# A nanobody against a Streptomyces winged helix-turn-helix regulator

The target is a winged helix-turn-helix transcriptional regulator from Streptomyces.

Target sequence: MTRSRAQDPNVCGVTAAIAVIEGKWKTSLLWLLESGPRRPGELRRRLPGLTEKVLTQALREMAEDGVVHREVHDVLPPKTVYSLTAFGRDLATALNPVAEWGHRRLERLREREGEHEREAAS

Starting nanobody, numbered sequentially along the chain: QVQLVESGGGVVQPGRSLRLSCAASGSLASNNEMGWYRQAPGKQRELVASIFSTSGSTNYADSVKGRFTISRDNSKNTMYLQMNSLKPEDTAVYYCYATEFEGPGFMSSYKNRYWGQGTQVTVSS

This is the structural model for those sequences.
Amino acid sequence: MTRSRAQDPNVCGVTAAIAVIEGKWKTSLLWLLESGPRRPGELRRRLPGLTEKVLTQALREMAEDGVVHREVHDVLPPKTVYSLTAFGRDLATALNPVAEWGHRRLERLREREGEHEREAAS
Amino acid sequence: QVQLVESGGGVVQPGRSLRLSCAASGSLASNNEMGWYRQAPGKQRELVASIFSTSGSTNYADSVKGRFTISRDNSKNTMYLQMNSLKPEDTAVYYCYATEFEGPGFMSSYKNRYWGQGTQVTVSS
């Protein structure tokens, strides 16, 4: 999904919300930052396979979307810390009902898988 | 360790009502889902209703919509199933369950599920 869709005035609300978290890592980054400010190294350690280049790009996009705040502490060496904005916390809260729906979906998938196994065995 | 204690089952005539209760004791995680399954003799158990702790979001089987209402009192870790307009088809053992989720917020994941011992509901004339 390109960034140009988020600038389209005809984009519906759900599409605009999904655009903020689309991709492999942004949902996990939002979640990790919900618990408090994090340094880039902490984010990478918690997300195996996330490279520094991909992390930096994802966080830049999330900051551009207004959900992440980047702070550089004036110390030596400079210390960069990321946190959620109030708008980012609002997005994280809005995802809770979606997660509940997702849990119901996972239960339905387990039930169908159980039915398939019983039919195959009979 | 969490224990679930059901109450409120019994024998009633069609068209009457019953209210089931399920109380959770022990250290049930605050992010949980509680609900009811039922199983009639010779049939697979089926979900009847469920309710999430954080949102209060509910889910109902089609066969009970409009007749049954699930609710909860988070201060007592107790949920209730108000069963109105009972039919013979509602005859079953009703099992309370609670599902715990690990981790805060929207990325929470399944941790454990607990079951009650069941309470019999019989609807017959």

Every structure and binding outcome here is predicted by computation, and none has been measured.

## The binder's CDR2 and CDR3 loops

Trial 1 makes the replacement T58Q in the binder's CDR2, and predicted affinity is essentially unchanged. Threonine and glutamine both merely graze target R104, so the longer side chain appears to add little. The starting design remains the incumbent, the best so far.

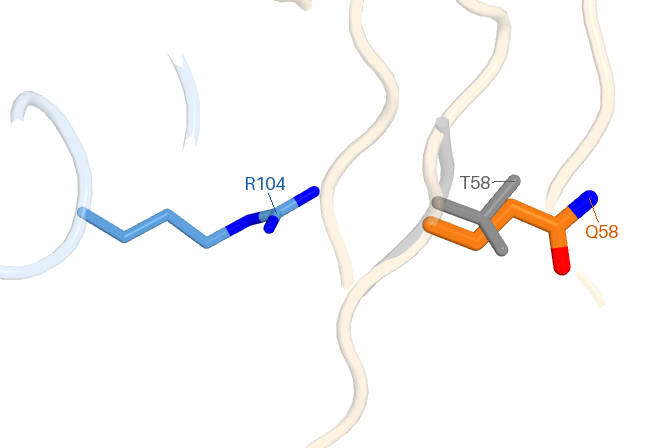
T58Q beside target R104, with the old side chain in gray, the new one in orange and the target's residues in blue. The close-ups each come from a single predicted structure, whose polar contacts are dashed; only those that persist from model to model count as bonds in the text.

Trial 2 combines F52M in CDR2 with P104R and F106H in CDR3, and comes out behind in the prediction. In the incumbent, binder F52 lies against target E100, H103 and R104, and the backbone of binder P104 hydrogen-bonds to target W31. Binder F106 nestles among target T27, L30, W31, A92 and L95. The variant cannot be placed reliably and is dropped. Losing either phenylalanine could be costly, but the trial cannot separate the replacements.

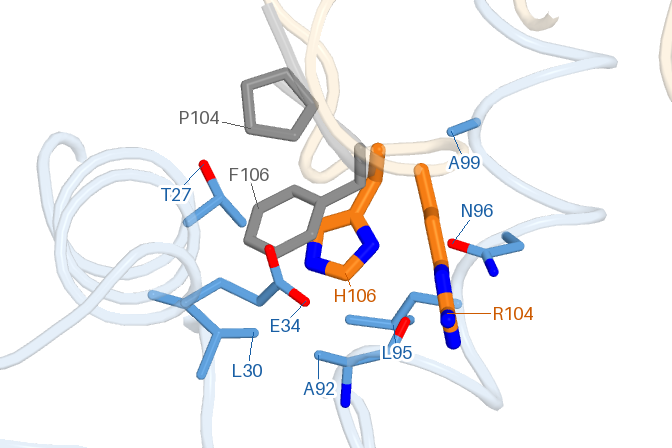
F106H and P104R with target T27, L30, E34, A92, L95, N96 and A99.

Trial 3 introduces T54F and S55T in CDR2 and F101W in CDR3. Predicted affinity falls. Originally, binder T54 brushes target E100, binder S55 hydrogen-bonds to it, and binder F101 rests on target H103. Each new side chain is larger, so crowding is plausible, though no dependable model of the complex emerges to show it. None is kept.

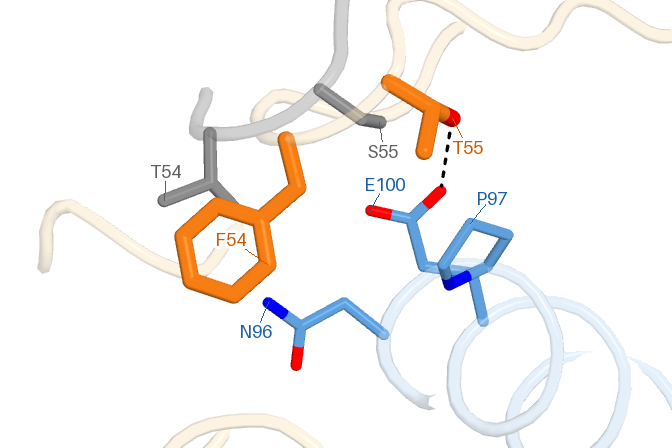
S55T and T54F near target N96, P97 and E100.

## Facing target H103 and W31

In trial 4, the CDR3 replacement F101R is computed to be unfavorable. It exchanges the ring lying on target H103 for a flexible, charged chain, and the binder's placement becomes uncertain. A flat, nonpolar face probably suits this histidine better.

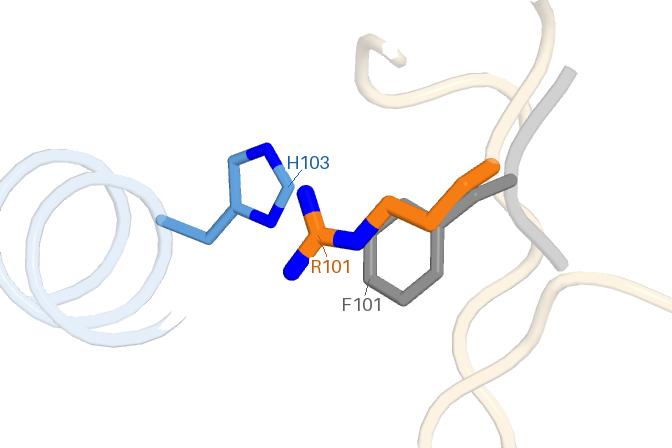
F101R next to target H103.

Trial 5 tests F101P, which comes out behind in the prediction, again without a trustworthy bound structure. Proline cannot offer target H103 the same broad ring, and it also constrains the loop's backbone. Either effect might explain the loss, and the incumbent keeps F101.

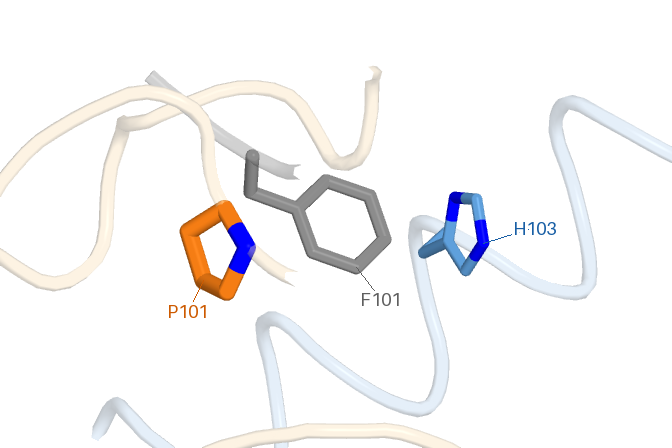
F101P next to target H103.

Trial 6 makes P104R alone, and predicted affinity rises. Proline supplies only a backbone hydrogen bond to target W31. Arginine preserves that bond, lies against the tryptophan and hydrogen-bonds to its backbone. It also forms a salt bridge with target E34 and a hydrogen bond with target S35. A long chain with a positive tip seems well matched to an aromatic surface bordered by an acid. This design becomes the incumbent, and it suggests that the loss in trial 2 involves F52M, F106H or both.

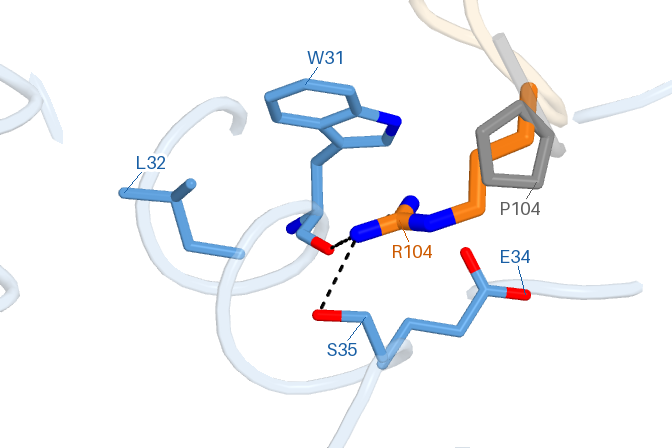
P104R with target W31, L32, E34 and S35.

## The CDR3 tip and the CDR2 edge

Trial 7 joins S57R in CDR2 to G105R and S108G in CDR3, and predicted affinity falls sharply. In the incumbent, binder S57 skims target E100 and R104, binder G105 skims target N96, and binder S108 hydrogen-bonds to target H103 through both backbone and side chain. The variant has no credible placement and is discarded. Moving a glycine may reshape the loop, and an arginine at 57 may repel target R104, but neither cause is isolated.

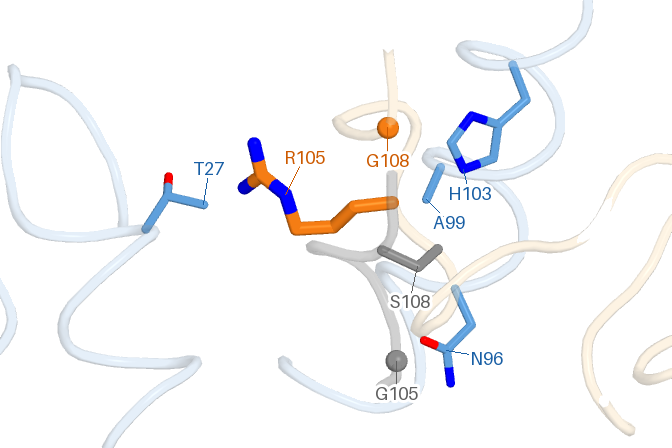
G105R and S108G, laid onto the earlier design's pose, with target T27, N96, A99 and H103.

With S57G, F106T and M107L, trial 8 comes out far behind in the prediction. The replacements remove a lightly engaged serine, the ring lodged by target L30 and L95, and the methionine resting on target W31. No reliable complex is obtained. Reduced nonpolar contact is a reasonable guess, although no single replacement can be blamed, and the incumbent stands.

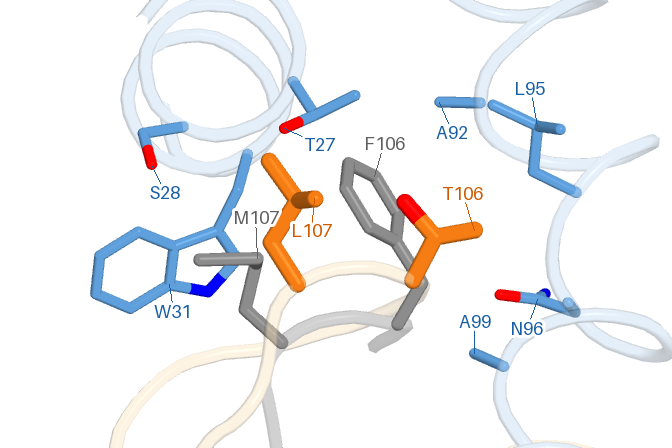
F106T and M107L with target T27, S28, W31, A92, L95, N96 and A99.

Trial 9 tries T58V in CDR2, and the prediction is about level. The incumbent's threonine has no steady contact with the target, and valine only grazes target R104. As in trial 1, the position looks peripheral, and threonine stays.

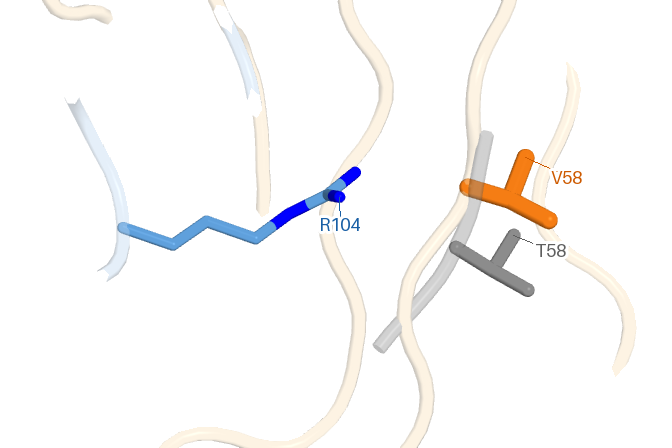
T58V beside target R104.

In trial 10, F106I is computed to be strongly unfavorable. Binder F106 fills a pocket lined by target T27, L30, W31, A92 and L95, while its backbone hydrogen-bonds to target N96. With isoleucine, the binder has no well-defined position. Hydrophobicity alone is apparently insufficient, perhaps because a short, branched chain cannot match the ring's reach.

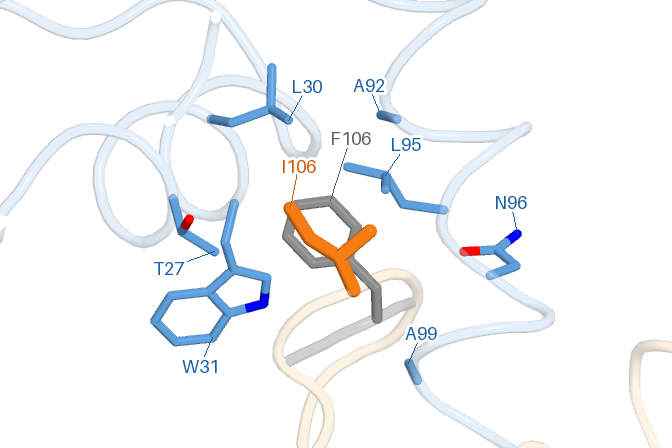
F106I among target T27, L30, W31, A92, L95, N96 and A99.

Trial 11 makes F106A, and predicted affinity drops steeply. A methyl group would leave most of the same pocket empty, and the complex again cannot be modelled with confidence. These two single replacements point to binder position 106 as an anchor, and the incumbent retains its phenylalanine.

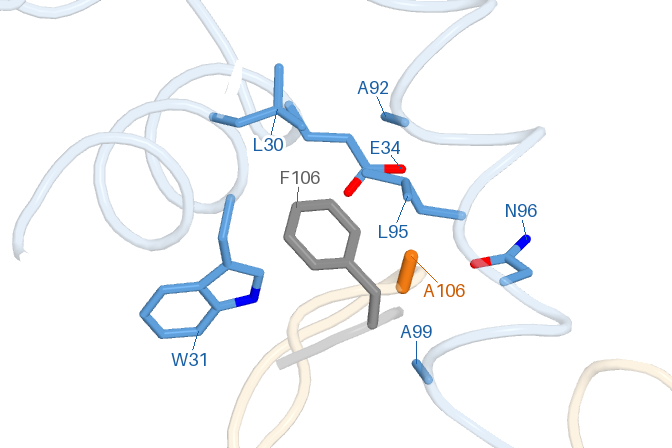
F106A among target L30, W31, E34, A92, L95, N96 and A99.

## Around target R104 and E107

Trial 12 brings E33L into CDR1 and comes out ahead in the prediction. Glutamate barely reaches target R104, and leucine only brushes target R104 and E107, so direct contacts explain little. Removing a negative charge near target E107 may help. Elsewhere, binder framework residue R45 gains a salt bridge to target E111, while approaching the like charge of target R118. The variant becomes the incumbent.

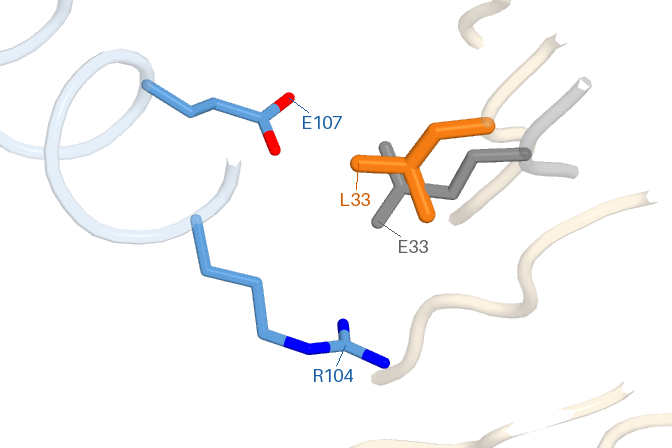
E33L near target R104 and E107.

Trial 13 combines S57M, F101Y and Y110F, and predicted affinity falls. Binder S57, which in this incumbent hydrogen-bonds to target R104, gives way to a methionine lying against target P97. Binder Y101 stays on target H103 and adds a hydrogen bond to target E107, while binder F110 rests on target R110 as the tyrosine did. Binder T54 gains a hydrogen bond to target E100, but the links from binder R45 to target E111 and from binder S50 to target R104 disappear. The polar losses may outweigh the gains, and the set is rejected.

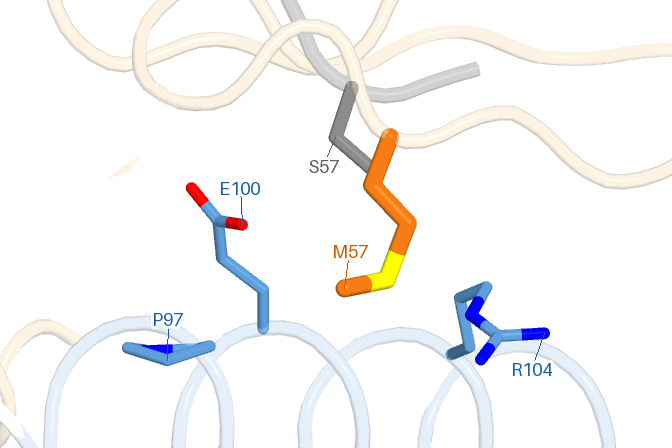
S57M with target P97, E100 and R104.

## CDR3 along the target's helices

In trial 14, F106Y leaves predicted affinity roughly where it was. Tyrosine occupies much the same pocket as phenylalanine, keeps the backbone bond to target N96, and adds hydrogen bonds to target E34 and the backbone of target W31. These may only repay the cost of taking a hydroxyl out of water. The incumbent is unchanged.

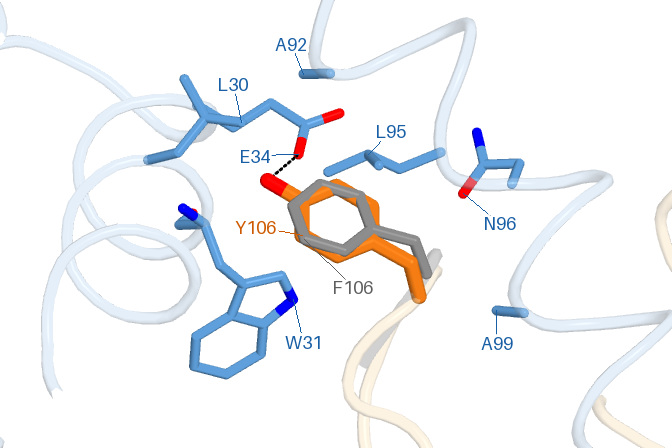
F106Y among target L30, W31, E34, A92, L95, N96 and A99.

Trial 15 makes three CDR3 replacements, T99I, F106Y and S108R, which together are computed to be favorable. Binder I99 presses against target E107, which threonine only grazed. Binder Y106 fills the pocket and hydrogen-bonds to the backbones of target T27 and W31. Binder R108 gives up serine's side-chain bond to target H103, keeps the backbone bond, and forms a salt bridge with target E100. Hydrogen bonds also appear from binder Y37 to target E107 and from binder R104 to target S35. Since F106Y alone is neutral, the gain probably requires at least one of its companions. All three enter the new incumbent.

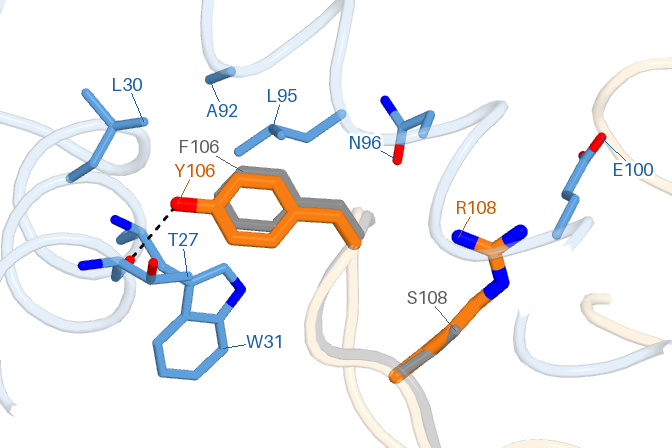
F106Y and S108R with target T27, L30, W31, A92, L95, N96 and E100.

Trial 16 applies L33I, R108G and Y110F, and comes out far behind in the prediction, with no convincing placement. In the incumbent, binder L33 brushes target R104 and binder Y110 lies on target R110. Glycine cannot make binder R108's salt bridge to target E100 and may loosen the loop. Trial 7 also has glycine here, which is suggestive, but neither trial isolates it. The set is not retained.

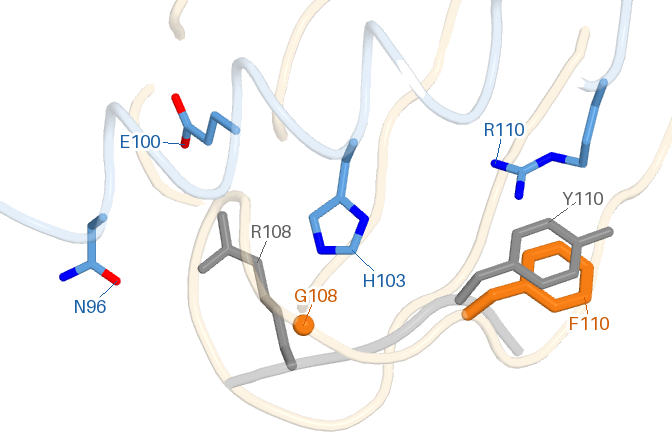
R108G and Y110F, laid onto the earlier design's pose, with target N96, E100, H103 and R110.

Trial 17 makes R104F in the binder's CDR3, and predicted affinity falls. Phenylalanine keeps the backbone bond to target W31 and lies against target W31 and S35, but loses arginine's side-chain hydrogen bonds and its salt bridge to target E34. Binder R113 also stops leaning on target E107. Nonpolar contact alone seems a poor substitute here, so arginine stays.

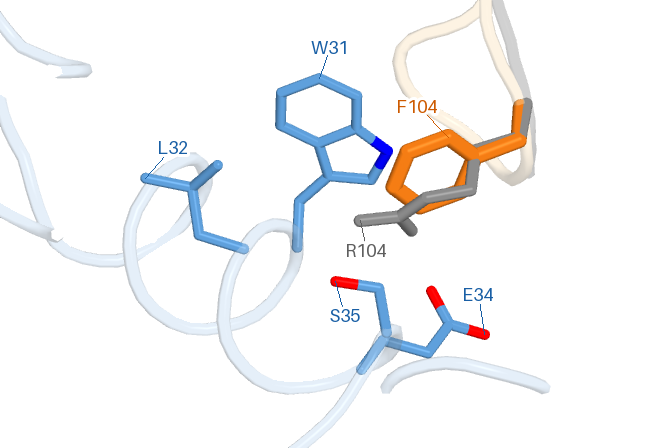
R104F with target W31, L32, E34 and S35.

## The interface as a whole

The best design is that of trial 15, carrying E33L, T99I, P104R, F106Y and S108R. It comes out far ahead of the start in the prediction, and its interface is modelled with moderate confidence.

Final sequence: QVQLVESGGGVVQPGRSLRLSCAASGSLASNNLMGWYRQAPGKQRELVASIFSTSGSTNYADSVKGRFTISRDNSKNTMYLQMNSLKPEDTAVYYCYAIEFEGRGYMRSYKNRYWGQGTQVTVSS

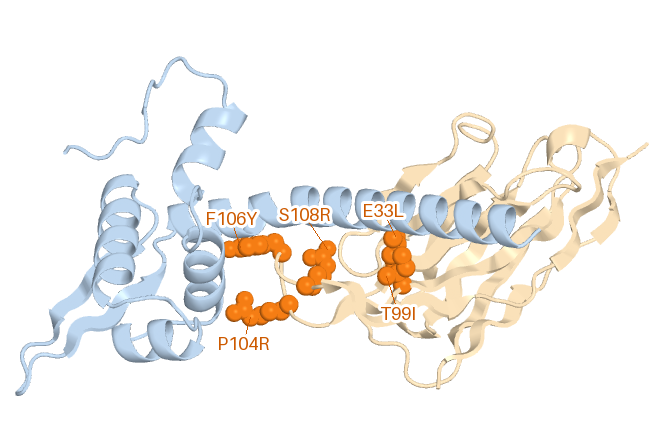
The final complex, with the target in pale blue, the binder in pale orange and the side chains that differ from the start as orange spheres.

The predictions favor a binder whose CDR3 sets phenylalanine or tyrosine at 106 into the helical pocket around target L30, W31 and L95. They also favor phenylalanine at 101 against target H103, arginine at 104 reaching target W31, E34 and S35, and leucine over glutamate at 33. Binder I99 and R108 suit target E107 and E100 in the model, though their support comes only as part of a group.

Around this core, the modelled CDR2 holds target E100 and R104 through F52 and small polar side chains, while binder Y37, R45 and R113 engage target E107 and E111. Binder position 58 appears indifferent to the replacements tried. The predictions disfavor small or branched aliphatic residues at binder position 106, arginine or proline at 101, and trading the charged reach of binder R104 for a nonpolar side chain. Glycine at 108 also merits caution.